Side-chain replacements in a minibinder for DNA polymerase III subunits gamma and tau

The target sequence, from DNA polymerase III subunits gamma and tau: MEFSTREDIEAPLDRVFAALTDFDRIERQVMRRGIEVQRTDTRSEPGEGMAWTASFRFRGKPREAEVTLTEYDPPNLMVYRMVSGGLEARTRLDFVALSPSRTRIAMTIEVTAKTLSARLIVQSIKLARANVEKRFRVRMAEYAGDLETRLKRQG

The starting binder, 64 residues long: MTDEEIKKRLLELFREAVERYKKSGSGADRAEAEAAYDAGYLYAGKDDEDFRKQLDELFRKMEE

Co-folded model of the target and the binder:
């Protein structure tokens, strides 16, 4: 099952890509939402193999996810793999310069059930597909607007 | 599908998984029931307390 969206940001490609690889900032943003994030790789520079664990609670139960940066081609591409329980998600971020001052981010999320029980979760997402896509697009648009404002403020 | 139709289908999926677990007692059927419960909660979010209560009640009946 796959979802996609795209956002155009009035900023140069290199600045947009740098913002999406500001991992310390991203980790802090995630932690403010109650998700405990910790690096699990030993890389000193960004690249394939960067990895995190995310720990959170859902329905009062502890849950964990493993996240890996599986493809890294600056300034144009990042691919992440996330595994939680019997679910796997592949997130692809494509960055394209539309002009010297305008960048497109295309985001694609593919969700797969790896266990028989997780098939019910994927089936439920399919039933609610329109609602899930709407929430995804709204969140991406909000992020893009905030990023554009931040990058214009920086100059 | 409408929001009410989606909730009805999610409850139906959960109830069916509960019935399979109650018949078999297997860990695999228990895991499927738990997954359907999670799916219902994901759909409800934090704004739909009535739907969450319906899901919680069905889970309680599974434990009986």
């Amino acid at each position: 099952m796959e979802f996609s969206t795209r956002e155009d940001i009035e900023a140069p490609l290199d600045r947009v890509f740098a913002a999406l690889t500001d991992f310390d900032r991203i980790e802090r943003q995630v932690m403010r939402r109650g998700i405990e994030v910790q690096r699990t790789d030993t890389r000193s520079e960004p690249g394939e193999g960067m990895a995190w664990t995310a720990s959170f609670r859902f329905r009062g139960k502890p849950r964990e996810a493993e996240v890996t940066l599986t493809e890294y081609d600056p300034p144009n591409l990042m691919v992440y793999r996330m595994v939680s329980g019997g679910l796997e998600a592949r997130t692809r971020l494509d960055f394209v310069a539309l002009s010297p001052s305008r960048t497109r981010i295309a985001m694609t999320i593919e969700v797969t059930a790896k266990t028989l029980s997780a098939r019910l979760i994927v089936q439920s997402i399919k039933l609610a597909r329109a609602n899930v896509e709407k929430r995804f697009r709204v969140r991406m648009a909000e992020y893009a607007g905030d990023l554009e404002t931040r990058l214009k403020r920086q100059g | 599908m409408t929001d009410e139709e989606i909730k009805k289908r999610l409850l139906e999926l959960f109830r069916e998984a509960v019935e399979r677990y109650k018949k078999s007692g297997s860990g695999a059927d228990r895991a499927e029931a738990e997954a359907a419960y999670d799916a219902g909660y994901l759909y409800a979010g934090k704004d739909d307390e009535d739907f969450r209560k319906q899901l919680d009640e069905l889970f309680r009946k599974m434990e009986e």

The site has two parts. A helical stretch of the target, from Ser117 to Arg135, mixes nonpolar side chains such as Leu120 and Ile121 with small or polar ones such as Ser124, Ala128 and Asn131. Beside it, a strand-and-loop region presents Phe58 and the positively charged Arg59, Lys61 and Arg63. The binder meets both parts with its second helix, helped by its first.

All structures and binding effects described here are computed, and none has been measured. Each round makes replacements in the incumbent, the best binder so far.

Round 1. What follows from Ala17→Thr in the first helix and Ala39→Val in the second?

Result: The pair is predicted to destabilize the complex and is dropped. Binder Ala17 has no lasting contact with the target, while Ala39 grazes target Leu120, Ile121 and Ser124. The variant cannot be placed reliably. Valine may crowd the interface, and both new side chains branch close to the backbone, which suits a helix less well than alanine does.

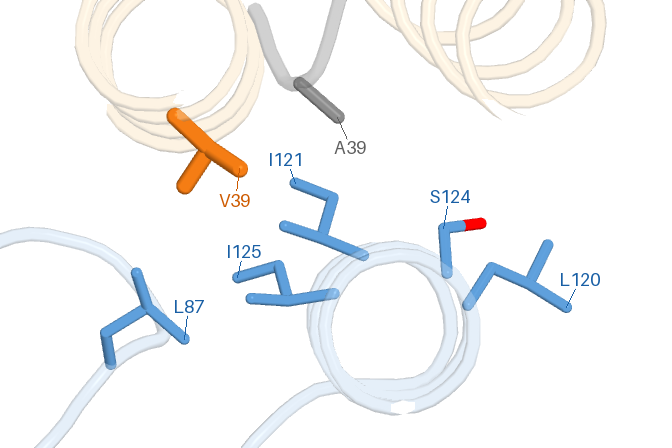
Ala39→Val near target Leu120, Ile121, Ser124 and Ile125, with the old side chain gray, the new one orange and target residues blue. Dashes in these pictures mark polar contacts in a single prediction; some don't hold up in repeat predictions, and the text doesn't count them.

Round 2. How does the binder fare with Leu42→Trp and Tyr43→Leu, both in the second helix?

Result: These replacements are predicted to be harmful, so the starting design stays. Its Leu42 rests against target Phe58, and its Tyr43 covers target Ala128 and hydrogen-bonds to Asn131. No dependable arrangement emerges for the variant. Tryptophan may be too bulky, and leucine has no hydroxyl for a hydrogen bond.

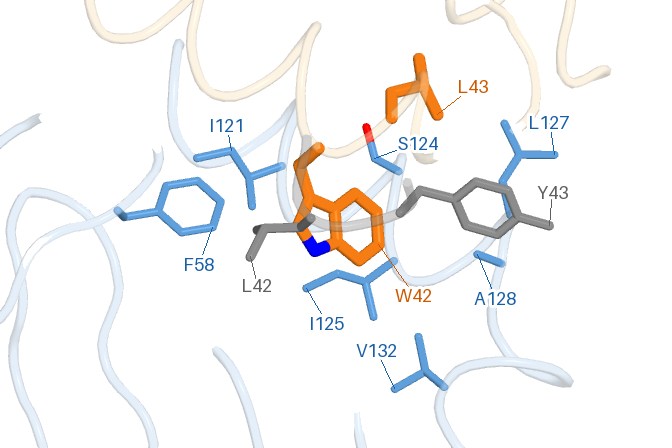
Leu42→Trp and Tyr43→Leu beside target Phe58, Ile125 and Ala128.

Round 3. What about Tyr41→Glu with Tyr43→Met, on the same helix?

Result: The combination is predicted to destabilize the complex and is set aside. Binder Tyr41 lies against target Phe58 and Arg59. Glutamate could in principle pair with that arginine, but the variant's position is uncertain. Giving up two aromatic rings and the hydroxyl of binder Tyr43 plausibly costs more than the charge offers.

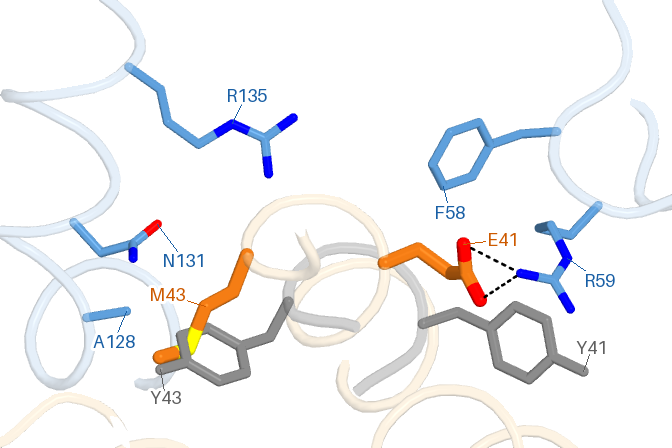
Tyr41→Glu and Tyr43→Met with target Phe58, Arg59, Ala128 and Asn131.

Round 4. What does Leu42→Tyr do alone?

Result: Tyrosine here is predicted to be harmful, and leucine stays. Leucine's contact with target Phe58 gives way to a complex with no well-defined geometry. Aromatic rings often pair well, but this spot seems to suit a more compact, wholly nonpolar side chain.

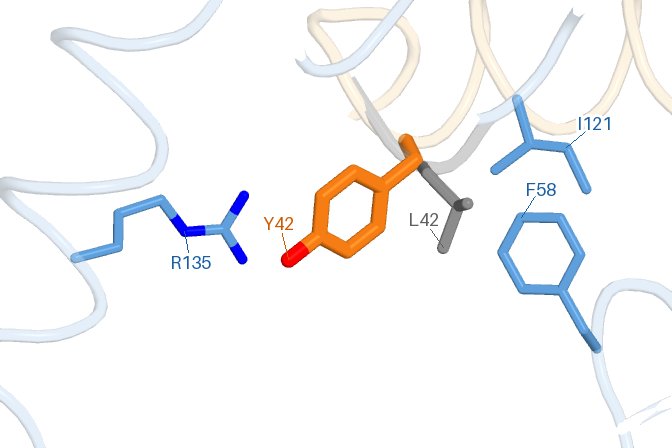
Leu42→Tyr near target Phe58, Ile121 and Arg135.

Round 5. What if Tyr41→Phe accompanies Leu42→Tyr?

Result: This pair is also predicted to be harmful, leaving the incumbent unchanged. Both original residues touch target Phe58, and the new contacts cannot be assigned. Tyrosine at binder position 42 could account for the loss by itself, so little is learned about removing the hydroxyl at 41.

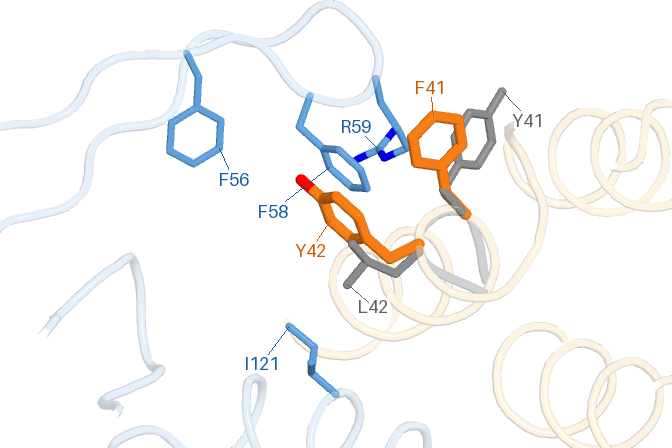
Tyr41→Phe and Leu42→Tyr, laid onto the earlier design's pose, near target Phe56, Phe58 and Arg59.

Round 6. What is the effect of Ala36→Tyr in the second helix?

Result: It is predicted to stabilize the complex greatly, and the variant becomes the incumbent. Alanine only brushes target Leu120, and tyrosine only brushes Leu120 and Ser124, which hardly explains the gain.

Elsewhere, binder Asp3 gains a salt bridge to target Arg135, binder Asp38 meets target Ile121, and binder Ala35 shifts from target Ile121 to Leu120. Binder Glu32 leaves target Ser117, and binder Glu34 loses its bridge to target Lys61. The ring may therefore act by changing how the whole binder sits.

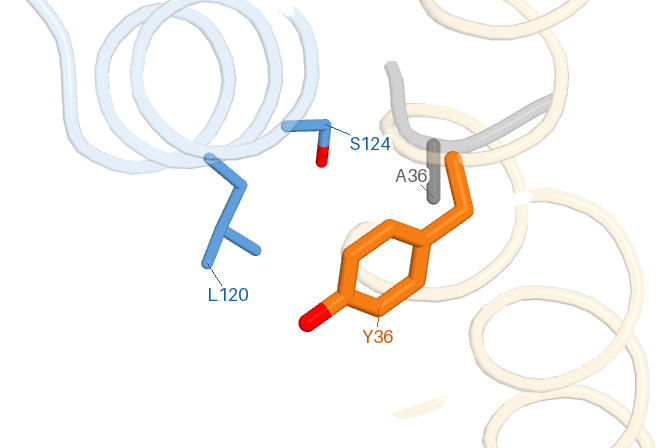
Ala36→Tyr beside target Leu120 and Ser124.

Round 7. How do Glu34→Tyr and Tyr41→Gln, both in the second helix, compare with the incumbent?

Result: Together they are predicted to be very harmful and are discarded. Binder Glu34 lightly touches target Arg59, while binder Tyr41 leans on target Phe58 and Arg59. The variant finds no convincing placement, perhaps because it removes both a negative charge near the basic patch and a well-placed ring.

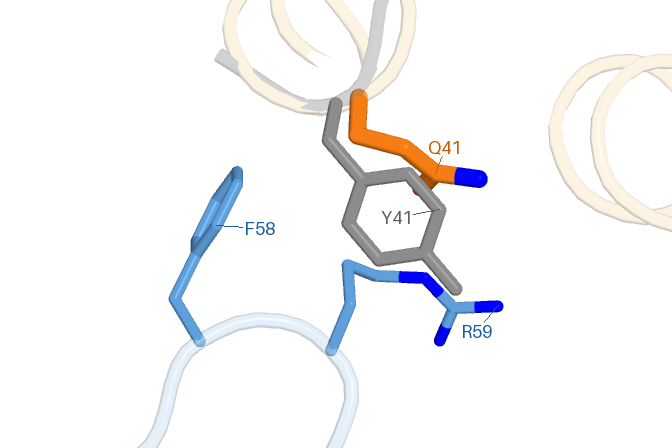
Tyr41→Gln with target Phe58 and Arg59.

Round 8. What happens with Tyr43→Lys?

Result: Lysine is predicted to destabilize the complex severely, so tyrosine remains. In the incumbent, Tyr43 contacts target Ala128, Asn131, Val132 and Arg135, with hydrogen bonds to Asn131 and Arg135 and a backbone hydrogen bond to Arg135. The variant's contacts are uncertain, but lysine lacks the broad ring and would probably bring positive charge close to that arginine.

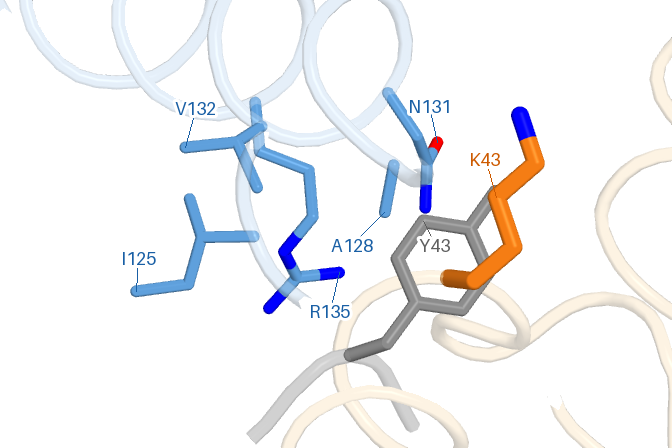
Tyr43→Lys among target Ala128, Asn131, Val132 and Arg135.

Round 9. What comes of Tyr36→Phe with Tyr41→Arg?

Result: The two are predicted to be strongly harmful, and neither is kept. Binder Phe36 still grazes target Ser124, though no longer Leu120, and binder Arg41 retains contact with target Phe58 and Arg59. Binder Arg9 and Ala39 even gain contacts with target Leu127 and Ile125, respectively. The contacts do not explain the loss, although repulsion between the new arginine and target Arg59 is possible.

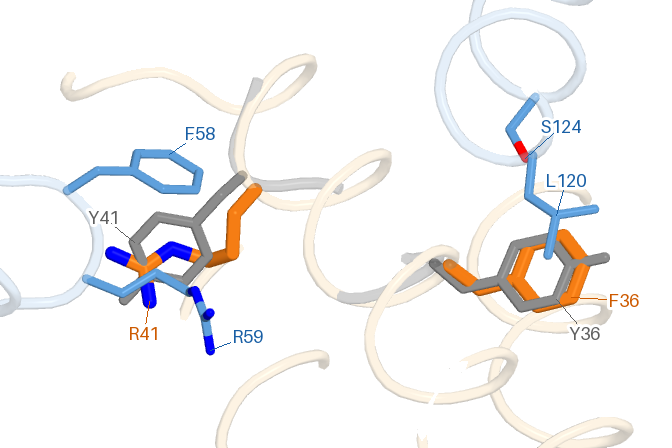
Tyr36→Phe and Tyr41→Arg with target Phe58, Arg59, Leu120 and Ser124.

Round 10. How does the second helix take Ala35→Met and Leu42→Phe?

Result: They are predicted to destabilize the complex greatly, and the incumbent stands. Binder Ala35 sits against target Ser117 and Leu120, and binder Leu42 against target Phe58. Both replacements add bulk where the surfaces already meet, which may be why no reliable fit is found.

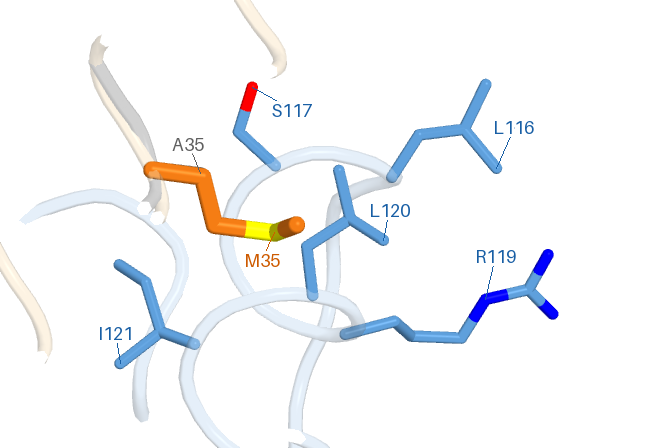
Ala35→Met, laid onto the earlier design's pose, near target Ser117, Leu120 and Ile121.

Round 11. What do Tyr37→Ala in the second helix and Phe59→Tyr in the third bring?

Result: The pair is predicted to be helpful, and both pass into the incumbent. Binder Tyr37 lies against target Arg59, which alanine scarcely reaches. Binder Tyr59 now meets that arginine, whereas its phenylalanine predecessor has no steady target contact. Binder Glu34 gains a salt bridge to the same arginine and binder Arg9 reaches target Leu127, while binder Ala39 leaves target Ile121. One tyrosine seems to take over from another, though neither replacement can be credited alone.

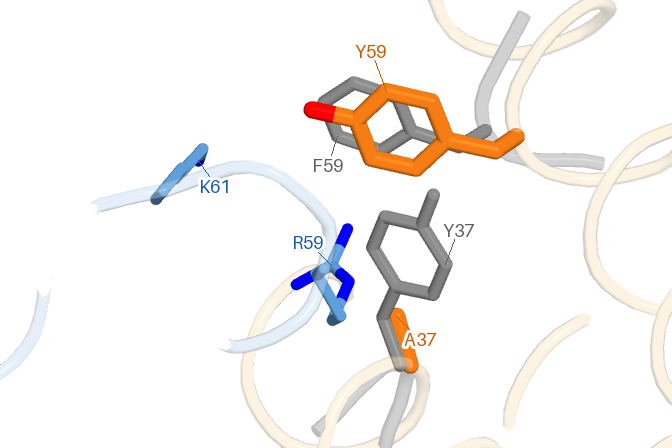
Tyr37→Ala and Phe59→Tyr beside target Arg59 and Lys61.

Round 12. Where do Ala39→Leu and Tyr59→Gln lead?

Result: This combination is predicted to be very harmful and is not carried forward. Binder Ala39 now nestles against target Ile125, and binder Tyr59 against target Arg59. The variant has no trustworthy placement. Leucine may overfill the space, and glutamine offers the arginine no aromatic face.

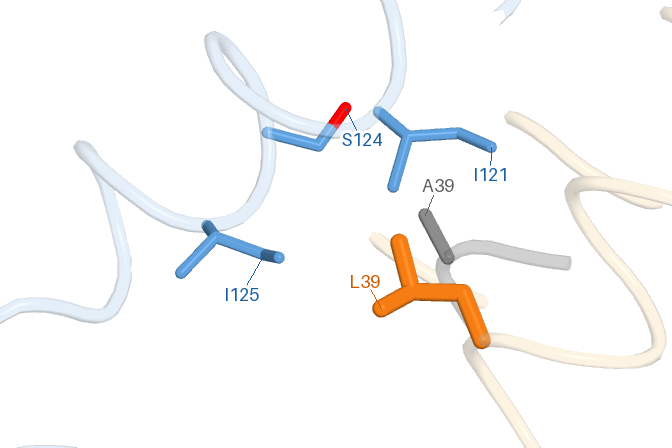
Ala39→Leu near target Ile121, Ser124 and Ile125.

Round 13. What about Leu10→His in the first helix, together with Leu42→Phe?

Result: The replacements are predicted to destabilize the complex sharply, so both leucines stay. Binder Leu10 contacts target Ser124, and binder Leu42 contacts target Phe58. Where the new rings would sit is unresolved. Histidine's polarity or phenylalanine's size could be responsible, the latter echoing tyrosine in round 4.

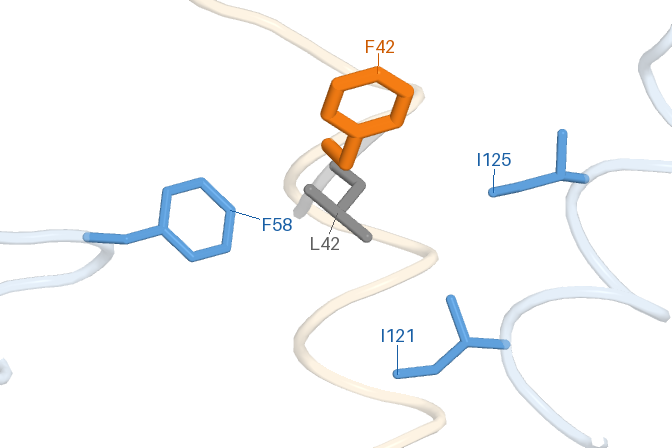
Leu42→Phe with target Phe58, Ile121 and Ile125.

Round 14. How does the design respond to Ala37→Leu and Leu42→Glu?

Result: The incumbent holds, as the pair is predicted to be highly harmful. Binder Ala37 only skims target Arg59, while binder Leu42 makes a nonpolar contact with target Phe58. The variant cannot be positioned with confidence. Burying a charged carboxylate against that ring is a plausible cost.

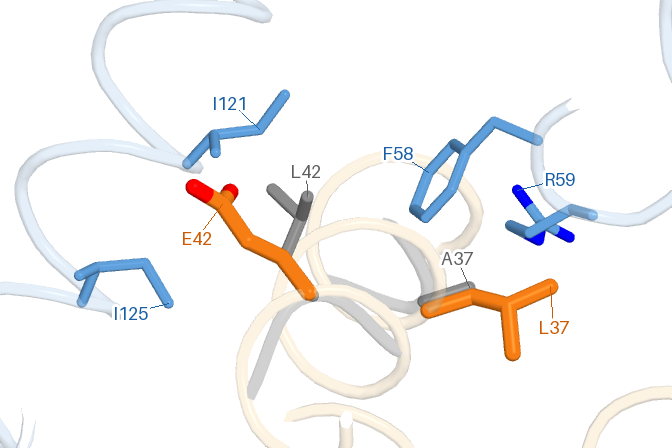
Ala37→Leu and Leu42→Glu, laid onto the earlier design's pose, near target Phe58, Arg59 and Ile125.

Round 15. What follows from Glu32→Val and Asp38→Glu in the second helix?

Result: They are predicted to destabilize the complex greatly and are dropped. Binder position 32 touches target Leu120 either way. Binder Asp38 forms salt bridges with target Arg59 and Arg63 and contacts Phe58 and Ile121, but glutamate keeps only Arg63 and Ile121.

Binder Arg9, Glu34 and Leu42 also lose their respective links to target Leu127, Arg59 and Phe58. In return, binder Ala39 meets target Ile121 and binder Tyr59 hydrogen-bonds to target Lys61. The charge at 38 is unchanged, so its extra length may be disturbing the fit.

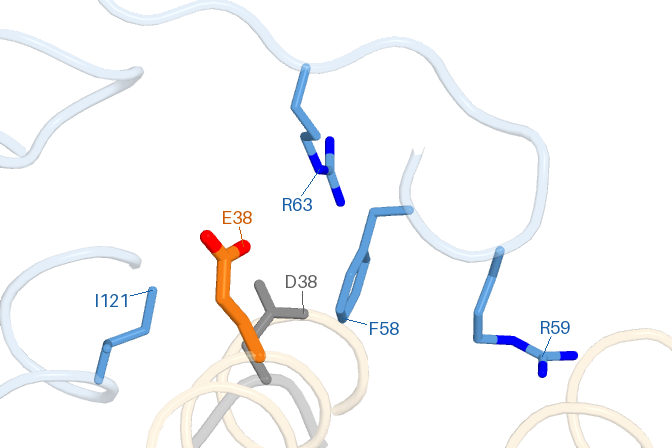
Asp38→Glu among target Phe58, Arg59, Arg63 and Ile121.

Round 16. What happens with Ala35→Val and Asp38→Asn?

Result: Predicted to be very harmful, this pair is also left behind. No clear binding arrangement emerges. Asparagine is about aspartate's size but lacks the charge for salt bridges to target Arg59 and Arg63, and valine may crowd target Ser117 and Leu120 where alanine fits.

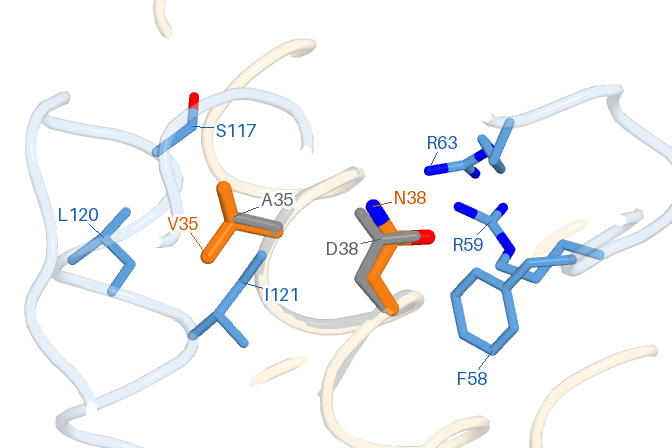
Ala35→Val and Asp38→Asn, laid onto the earlier design's pose, near target Arg59, Arg63, Ser117 and Leu120.

Round 17. How do Glu32→Ala and Leu42→Ile fare?

Result: They are predicted to stabilize the complex, giving a new incumbent. Binder Ile42 keeps leucine's contact with target Phe58 and adds Ile125. Binder Ala32 only brushes target Leu120, which glutamate rests against, and binder Arg9 loses target Leu127. Isoleucine's different branching may help it span the two parts of the site, though the alanine could contribute too.

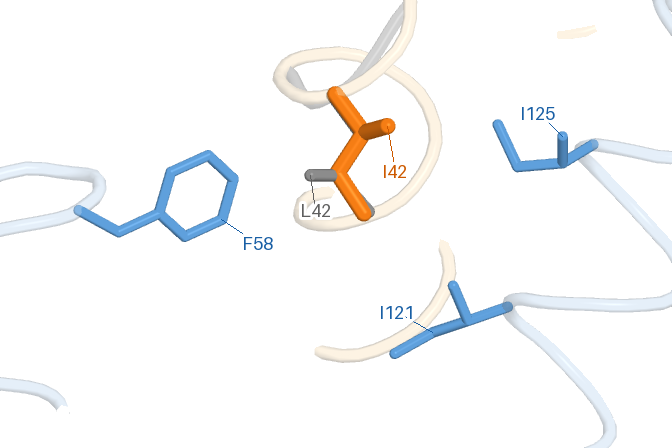
Leu42→Ile with target Phe58, Ile121 and Ile125.

Round 18. What is the effect of Tyr41→Trp with Tyr43→Glu?

Result: The pair is predicted to be strongly harmful, and both tyrosines stay. Binder Trp41 preserves the contacts with target Phe58 and Arg59. Binder Glu43 keeps a hydrogen bond to target Asn131 and the backbone bond to Arg135, but loses the other Arg135 hydrogen bond and all of tyrosine's packing.

Binder Asp3 trades its bridge to target Arg135 for a hydrogen bond to Asn131, binder Ile6 moves from target Asn131 to Leu127, and binder Ala35 gains target Ile121. The missing ring at 43 seems the likelier cause of the loss.

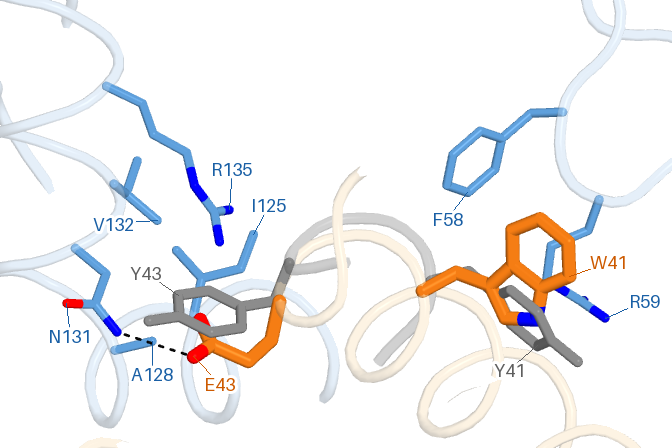
Tyr41→Trp and Tyr43→Glu with target Phe58, Arg59, Asn131, Val132 and Arg135.

The best design overall is the incumbent from round 17. It carries Glu32→Ala, Ala36→Tyr, Tyr37→Ala, Leu42→Ile and Phe59→Tyr, which together are predicted to stabilize the complex greatly relative to the start, and its interface is modelled with confidence.

The final sequence: MTDEEIKKRLLELFREAVERYKKSGSGADRAAAEAYADAGYIYAGKDDEDFRKQLDELYRKMEE

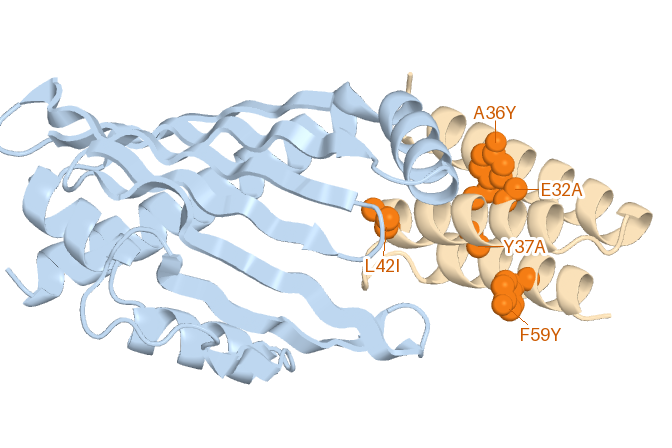
The whole final complex, with the target pale blue, the binder pale orange and side chains that differ from the start as orange spheres.

The predictions favor a binder whose second helix spans both parts of the site. Toward the strands and loop, they favor a short acid at binder position 38, where aspartate bridges target Arg59 and Arg63, supported by binder Glu34 pairing with target Arg59 and Lys61. Binder Tyr41 and Tyr59 supply rings against target Arg59, with alanine at binder position 37. Position 42 suits a branched nonpolar side chain, with isoleucine reaching both target Phe58 and Ile125.

Along the target's helical stretch, the predictions favor tyrosine at binder position 36, the one gain traced to a single replacement, and at 43, where it combines packing with hydrogen bonds to target Asn131 and Arg135. Small alanines at binder positions 35 and 39 appear to let the helices lie close, while binder Asp3, Ile6 and Leu10 add a salt bridge and packing from the first helix.

The changes to avoid are extra bulk at binder positions 35 and 39, a longer or neutral side chain at 38, an aromatic or acidic one at 42, and loss of tyrosine at 41 or 43. Among these, only Leu42→Tyr and Tyr43→Lys are tested alone, so the other cautions are less certain.